# A minibinder for bacterial threonylcarbamoyl-AMP synthase

The target is bacterial threonylcarbamoyl-AMP synthase: MRIMLLPINPAHPEPRKIARAVEVLQGGGVIAYPTGTVYGIGCNLMDRKAIERVYSIKGATQKKPFSFLCYDLSDIARYARVDDAAYRIMRRLVPGPYTFVLEATKEVPRLVLTKRNTVGIRVPDHPAARMLLQQLGQPIISTSASKDGRIETDPAEIDRIFPGLDLVLDAGPGGHVPSTVLAILENGQIEVLREGSGPIDAVFSPQGSRPPMPPAEP

The starting binder is: MLKVLDTVKLTLYDEDGEKVIGYLIAAEDDDGNKAVFFYFYDGKSKKPLLASISMTKNPEESIEKLIEYLKSKKGRKAIKLVKEYYRRLYR

Here is the predicted structure of the unmutated complex.
């Protein structure tokens, strides 16, 4: 049985349509939504059965955990350990197309932890994702709408490719360049796990100076 | 504009023993903030992969620590992880 593809205005999402998505999440449902980069698939972070459904819908042996979508940095402190230096970097970059890999607190469900006891955290900038998080009042467990290494950008295809979703918020075509992934470590070190949609130049310098390039290799 | 303070080229290996060519580049911005940037070439593209940024007041010490780290088991694992994340961007 298929649930509805729900069209929303990408710039000014309709609050009543977002409230329907919130009800689905609160009822243990799994939804797809725009994030500002690739579309996400996710569920209520406190619902173990829903998290298991997301794993089943993805059809993968998860080698890498899902992320938390958070409305702002206040949510992050509950689920991740953030020192002052890391906080200053993240404050400059959120909301935006960055996923931060941080040491997890005890509040993070075991199903979504990495082997290193870390959690991925993102504060999305898409108006629909922001309204969804605001109305829900808590983070969403999230993964990209990708299967077999292919990112799906068309919300109508997401509904078809990922059977078992309860709702798809259709804000039009999504991106196919995922977020930039940064592991923020102690001692001022940042591991760049993936350079994606989020510019690296903003990470080092408030002025946005480009990192120096190495010599070209033959 | 970043001013380059030093460039160190080295041969590194990932967790699987595959060779990569690495560069550690120390640079300074107009405000005196310093960092060491680690790039590597994985042999499949002519574009370097930026794998880390280490903000530091002592770039020479940071480079020494980074070399030790990158040659360790953890560093080889990190190099492979960056390669895998980058490849997922296009698949």
């Amino acid at each position: 049985m298929r649930i509805m593809l729900l069209p929303i205005n990408p710039a000014h999402p309709e609050p009543r349509k977002i409230a329907r998505a919130v009800e689905v999440l609160q009822g243990g449902g799994v939804i797809a939504y725009p994030t500002g980069t690739v579309y996400g698939i996710g569920c209520n972070l406190m619902d173990r059965k829903a998290i298991e459904r997301v794993y089943s819908i993805k059809g993968a042996t998860q080698k890498k955990p899902f992320s938390f979508l958070c409305y702002d940095l206040s949510d992050i402190a509950r689920y991740a350990r953030v020192d002052d230096a890391a906080y200053r970097i993240m404050r400059r970059l959120v909301p935006g197309p960055y996923t931060f890999v941080l040491e997890a607190t005890k509040e993070v469900p075991r199903l979504v932890l990495t082997k290193r006891n870390t959690v991925g955290i993102r504060v999305p900038d898409h108006p629909a994702a922001r309204m969804l998080l605001q109305q829900l009042g808590q983070p969403i467990i999230s993964t990209s709408a990708s299967k077999d290494g292919r990112i799906e950008t068309d919300p109508a295809e997401i509904d078809r490719i990922f059977p078992g979703l309860d709702l798809v918020l259709d804000a039009g075509p999504g991106g196919h360049v995922p977020s930039t992934v940064l592991a923020i470590l102690e001692n001022g070190q940042i591991e760049v796990l993936r350079e994606g949609s989020g510019p690296i130049d903003a990470v080092f310098s408030p002025q946005g100076s480009r990192p120096p390039m190495p010599p070209a290799e033959p | 504009m970043l001013k380059v303070l030093d460039t160190v080229k080295l041969t590194l290996y990932d967790e699987d023993g595959e060779k990569v060519i690495g560069y550690l580049i120390a640079a300074e911005d107009d405000d005196g903030n310093k960092a060491v940037f680690f790039y590597f070439y994985d042999g499949k593209s002519k574009k370097p992969l930026l794998a880390s940024i280490s903000m530091t007041k002592n770039p020479e010490e940071s480079i020494e620590k980074l070399i030790e780290y990158l040659k360790s088991k953890k560093g080889r694992k990190a190099i492979k992880l960056v390669k895998e994340y980058y490849r997922r961007l296009y698949r």

All structures and binding effects described here are computed predictions, and none has been measured.

## The proline-rich tail and the surface around Leu193

The first step, Phe37→Tyr in the binder's third strand, is expected to hurt. Phe37 lies against the target's Phe204, Pro211 and Pro212, and the mutation adds only a hydroxyl group. The variant cannot be placed reliably on the target, but a polar tip is plausibly unwelcome among these nonpolar rings. The starting binder remains the parent sequence, on which further mutations are made.

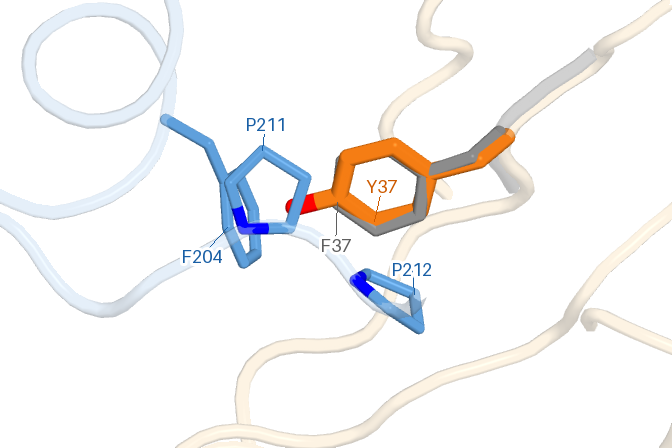
Phe37→Tyr, with the old side chain in gray, the new one in orange, and target Phe204, Pro211 and Pro212 in blue. In every panel, a dashed line is a polar contact in that particular model; the discussion ignores those that don't recur across predictions.

With Lys34→Met + Ser54→Asp + Tyr85→Ile, predicted affinity falls. The binder's Lys34 and Ser54 only graze the target, whereas Tyr85, in the second helix, rests on target Lys64, Leu193 and Arg194. Losing that broad ring may be the cost, although the variant's placement is uncertain and the mutations cannot be judged separately. None is kept.

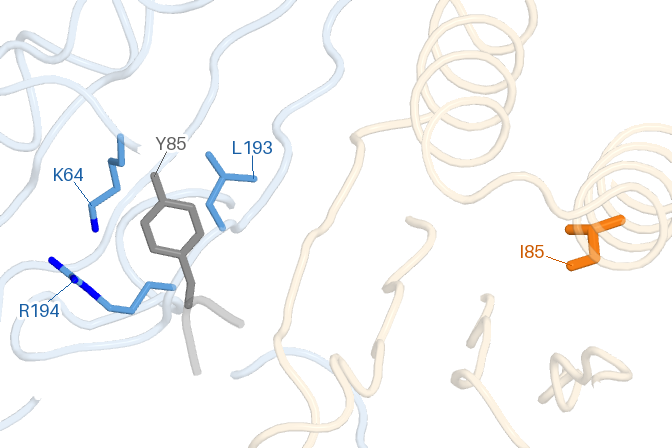
Tyr85→Ile beside target Lys64, Leu193 and Arg194, with the variant laid onto the earlier design's pose.

Tyr41→Gly, in the third strand, brings a predicted loss and is dropped. The tyrosine covers target Pro214 and Glu217 and hydrogen-bonds to the backbone of Pro215. No dependable complex emerges for the variant, but glycine has no side chain to supply these contacts, and its flexibility may also loosen the strand.

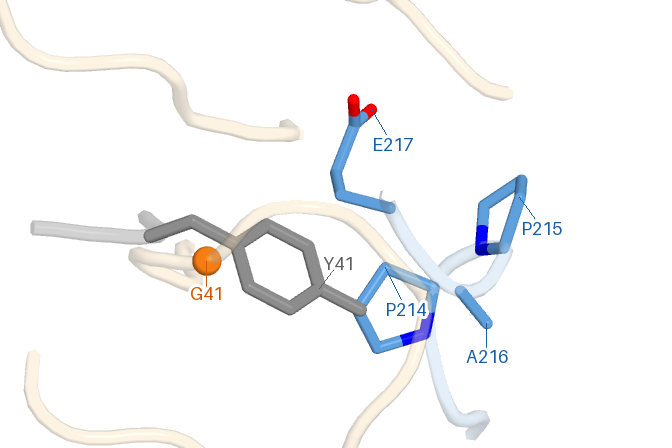
Tyr41→Gly beside target Pro214, Pro215, Ala216 and Glu217, with the variant laid onto the earlier design's pose.

## The Gln189 strand and its surroundings

Ser54→Leu + Leu89→Glu gives a large predicted gain and becomes the parent sequence. On the binder's fourth strand, Leu54 settles against target Gly188 and Gln189, which serine hardly reaches. Nearby, binder Ser52 gains a hydrogen bond to Gln189, while binder Ile53 loses contact with target Val192. In the binder's C-terminal loop, Glu89 gives up leucine's contact with target Pro178 and only brushes Lys64. Fuller packing along the strand and a more polar loop could each contribute.

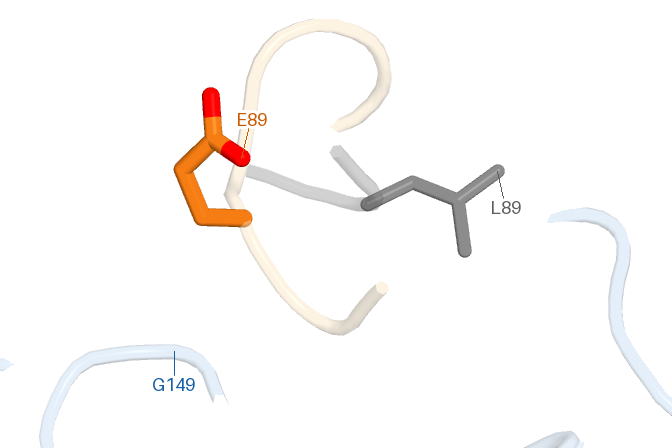
Leu89→Glu near target Gly149, with the old binder laid onto the new pose.

Phe37→Arg is expected to hurt badly and is not retained. It puts a flexible, charged side chain where a ring meets target Phe204, Pro211 and Pro212. The resulting geometry is uncertain, but the outcome agrees with the tyrosine variant in suggesting that this site prefers a wholly nonpolar group.

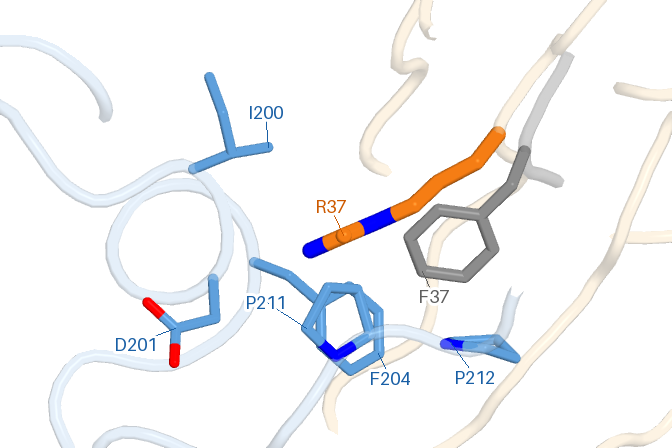
Phe37→Arg among target Ile200, Asp201, Phe204, Pro211 and Pro212.

After Ser52→Ile + Leu54→Gln + Arg88→Glu, predicted affinity rises, and all three mutations carry forward. Ile52 trades a hydrogen bond to target Gln189 for packing against it. Gln54 also lies on Gln189 and hydrogen-bonds to the target backbone at Asn187 and Gly188. In the binder's loop, Glu88 replaces a like-charge encounter with target Lys64 by a salt bridge.

Elsewhere, binder Ile53 returns to target Val192, and binder Met55 and Tyr69 hydrogen-bond to target Gly188 and Glu191, respectively. A better-seated strand and complementary charge are both reasonable explanations, which this step cannot separate.

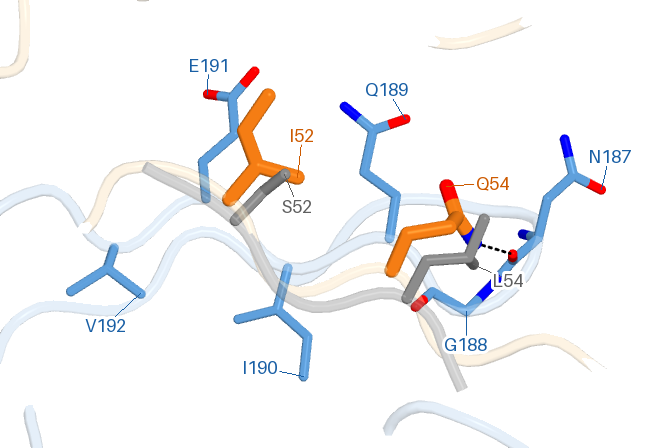
Ser52→Ile + Leu54→Gln along the target segment from Asn187 to Val192.

Ala78→Leu, in the second helix, is expected to help and joins the parent sequence. Alanine scarcely reaches target Glu191, whereas leucine lies against it, and binder Gln54 gains a hydrogen bond to target Gln189. Even a charged residue has methylene groups to pack against, so the longer side chain probably fills spare room beside the glutamate.

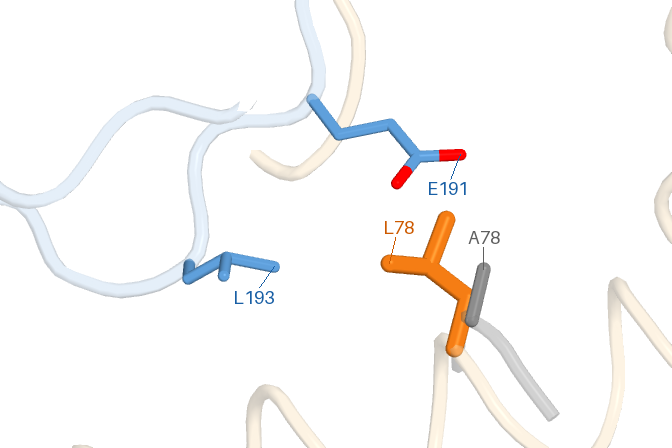
Ala78→Leu beside target Glu191 and Leu193.

## From Phe204 to Glu217

Lys9→Glu, in the first strand, leaves predicted affinity about the same, so lysine stays. The charge reversal removes a salt bridge to target Glu217, and binder Tyr23 loses both its hydrogen bond and its packing with that residue. These contacts seem to be worth little, perhaps because water competes well for a glutamate so near the end of a chain.

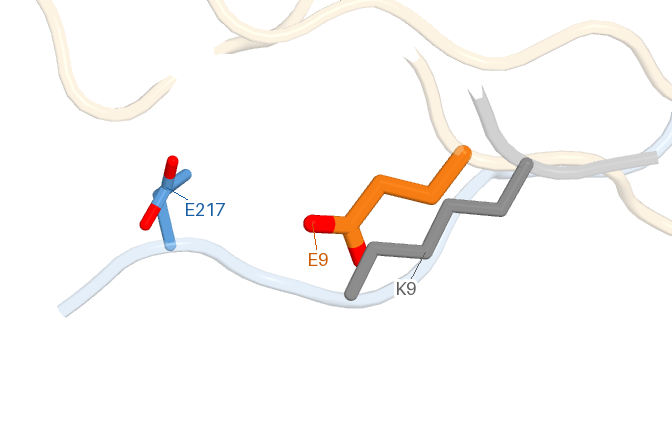
Lys9→Glu opposite target Glu217.

Phe37→Arg + Ile53→Ala + Tyr90→Leu produces a large predicted loss and is discarded. Arg37 finds a salt bridge with target Asp201 and still touches Pro211, but leaves Phe204 and Pro212. Ala53 keeps the backbone hydrogen bond to target Ile190 while contacting Phe204 in place of Val192. Leu90 loses tyrosine's packing and hydrogen bond with target Lys64. Since Arg37 alone is already very unfavorable, it may account for much of the loss, and its salt bridge does not rescue the combination.

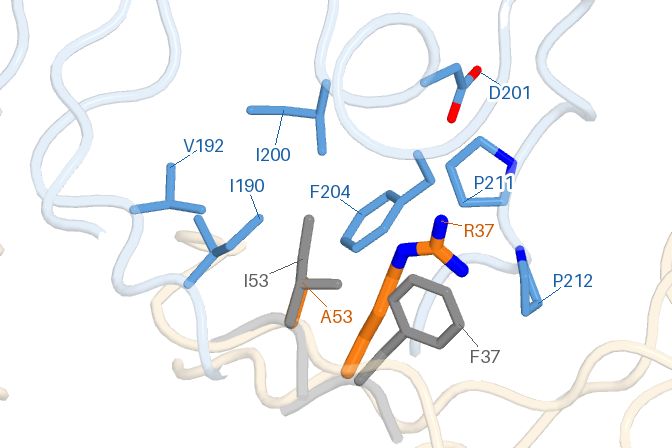
Phe37→Arg + Ile53→Ala with target Ile190, Val192, Ile200, Asp201, Phe204, Pro211 and Pro212.

Ala35→Tyr, in the third strand, yields a predicted gain and enters the parent sequence. Both residues touch target Phe204, but a ring can offer it much more surface than a methyl group. Binder Met55 loses its own contact with Phe204, while binder Asp29 and Asp31 engage target Gln207 and the backbone of binder Met1 hydrogen-bonds to target Ser209. The benefit may come from aromatic packing together with a closer fit to the adjoining tail.

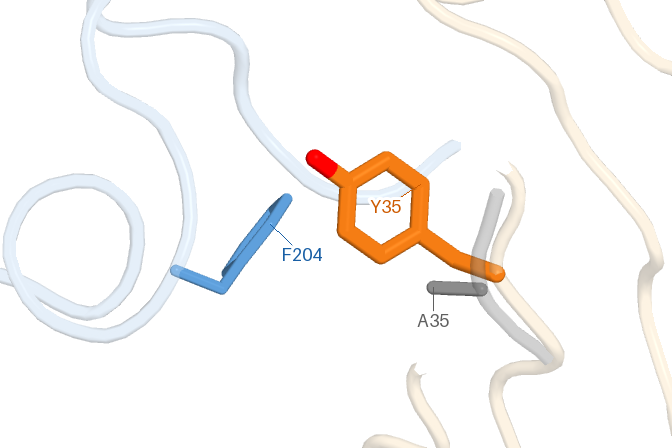
Ala35→Tyr beside target Phe204.

With Ile21→Asn + Tyr41→Leu + Ala51→Tyr, predicted affinity falls sharply, and the parent sequence stands. Asn21 loses only a glancing contact with target Glu217, and Tyr51 preserves the backbone hydrogen bond to target Val192. Leu41, however, keeps none of tyrosine's contacts with the target from Pro214 to Glu217, and binder Leu2 and Ala27 lose hold of target Pro212. The earlier glycine variant makes position 41 the leading suspect, though the other mutations may add to the cost.

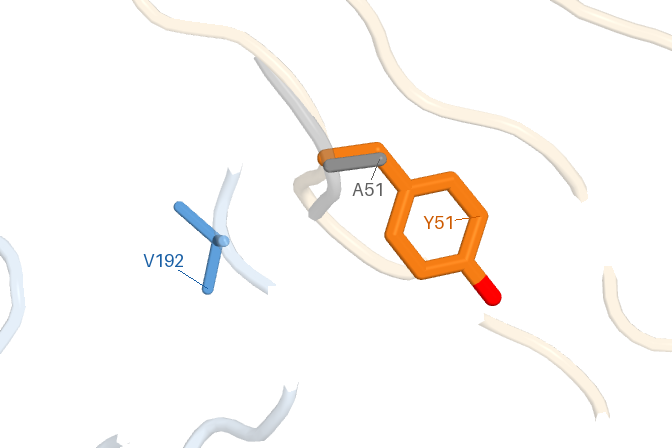
Ala51→Tyr beside target Val192.

Tyr23→Trp, in the second strand, is predicted to make little difference and is not adopted. Tryptophan covers the same target residues, Pro214, Pro215 and Glu217, without the hydrogen bond to Glu217. Binder Tyr39 also loses a hydrogen bond to the backbone of target Pro211. An aromatic face appears sufficient at position 23, consistent with the indifference to Lys9→Glu.

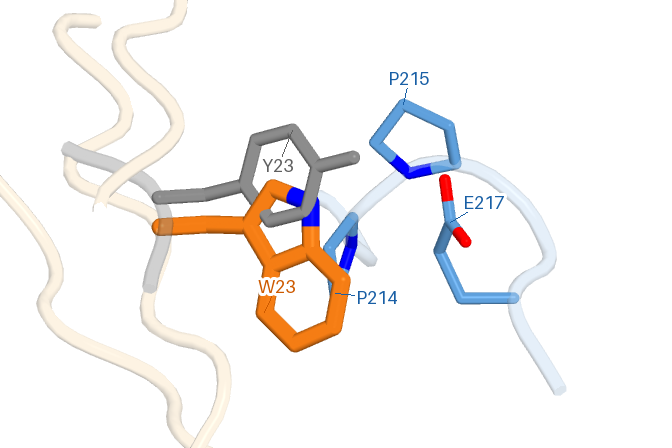
Tyr23→Trp against target Pro214, Pro215 and Glu217.

## The binder's second helix, fourth strand and C-terminal loop

Tyr35→Lys + Leu81→Phe + Val82→Trp is expected to hurt greatly and is set aside. Lys35 still touches target Phe204, but without a ring. In the helix, Phe81 stays on target Leu193, while Trp82 meets Glu191 instead of Leu193. Farther away, binder Leu2 and Ala27 part from target Pro212, and binder Asp29 from target Gln207. Lost aromatic packing, excess bulk on the helix, or both could be responsible.

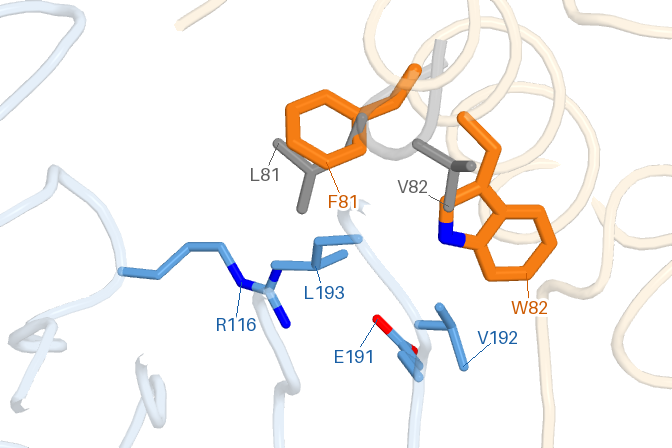
Leu81→Phe + Val82→Trp near target Arg116, Glu191, Val192 and Leu193.

Gln54→Leu leaves predicted affinity essentially level, and glutamine is retained. Leucine still lies on target Gln189 but cannot make glutamine's hydrogen bonds, and binder Met55 loses its backbone bond to target Gly188. Packing on Gln189, which both side chains provide, may be what counts here. This also suggests that the earlier predicted gain involving Gln54 owes more to Ile52, Glu88 or both.

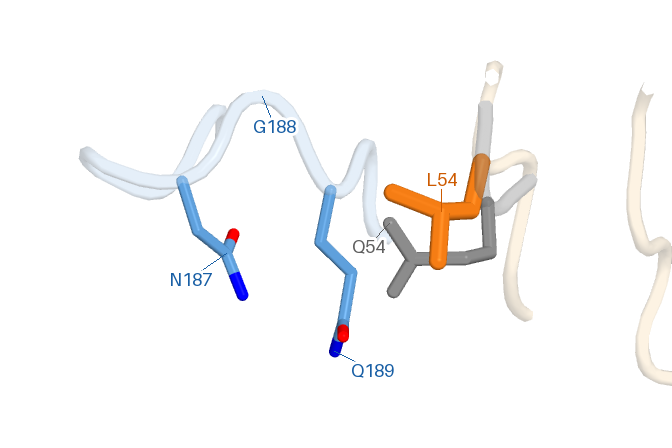
Gln54→Leu beside target Asn187, Gly188 and Gln189.

Glu88→Gln + Arg91→Tyr, in the C-terminal loop, gives no clear predicted gain or loss and is not carried forward. Gln88 forfeits the salt bridge to target Lys64. Where Arg91 only skims target Pro65, Tyr91 nestles into a patch that includes Pro65, Phe66, Val101 and Val181, and its backbone hydrogen-bonds to Ser144. Binder Glu89 loses its own bond to that serine. The changes may offset each other, or neither may matter much.

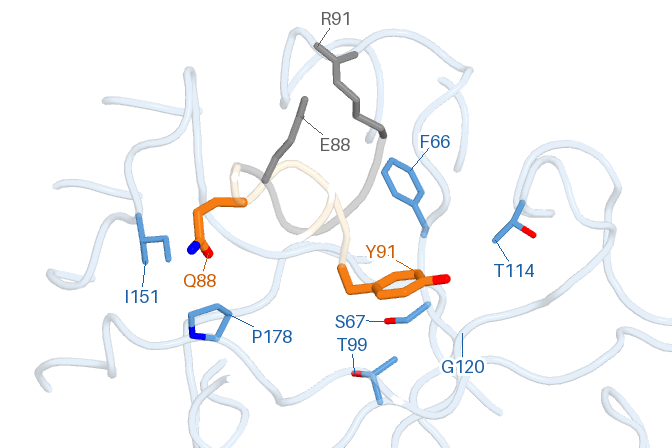
Glu88→Gln + Arg91→Tyr with target Phe66, Ser67, Thr99, Thr114, Gly120, Ile151 and Pro178, the old binder laid onto the new pose.

## The interface as a whole

The best design carries Ala35→Tyr + Ser52→Ile + Ser54→Gln + Ala78→Leu + Arg88→Glu + Leu89→Glu. Its interface is modelled with confidence, and its predicted affinity is far above that of the starting binder.

Its sequence is: MLKVLDTVKLTLYDEDGEKVIGYLIAAEDDDGNKYVFFYFYDGKSKKPLLAIIQMTKNPEESIEKLIEYLKSKKGRKLIKLVKEYYREEYR

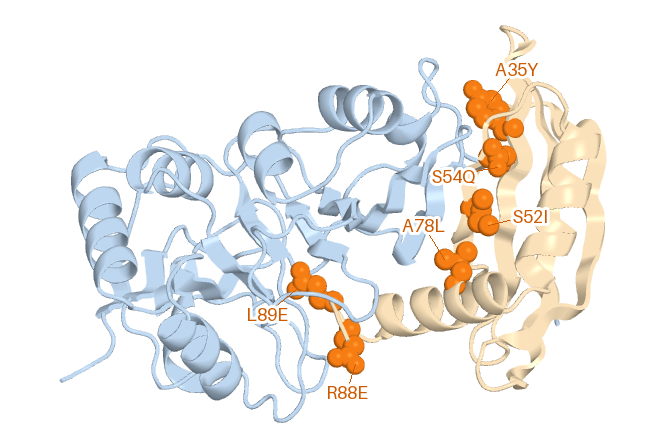
The whole final complex, with the target in pale blue, the binder in pale orange, and side chains that differ from the start as orange spheres.

The predictions favor a binder that pairs its fourth strand with the target backbone from Gly188 to Val192 and presents aromatic rings to target Phe204 and the proline-rich tail. On the binder, the evidence is clearest for tyrosine at 35, phenylalanine at 37 and tyrosine at 41, while either tyrosine or tryptophan serves at 23. Leucine at 78 reaches target Glu191, and leucine or glutamine at 54 covers target Gln189. Binder Ile52, Glu88 and Glu89 belong to favorable combinations, but their individual worth is unresolved.

The predictions disfavor a polar or charged group at binder position 37 and loss of the ring at 41. With less certainty, they also argue against removing the rings at 35 and 85 or crowding 81 and 82. Salt bridges and side-chain hydrogen bonds are a weaker guide than well-fitted packing, since those at binder positions 9, 23 and 54 can be lost with little predicted effect.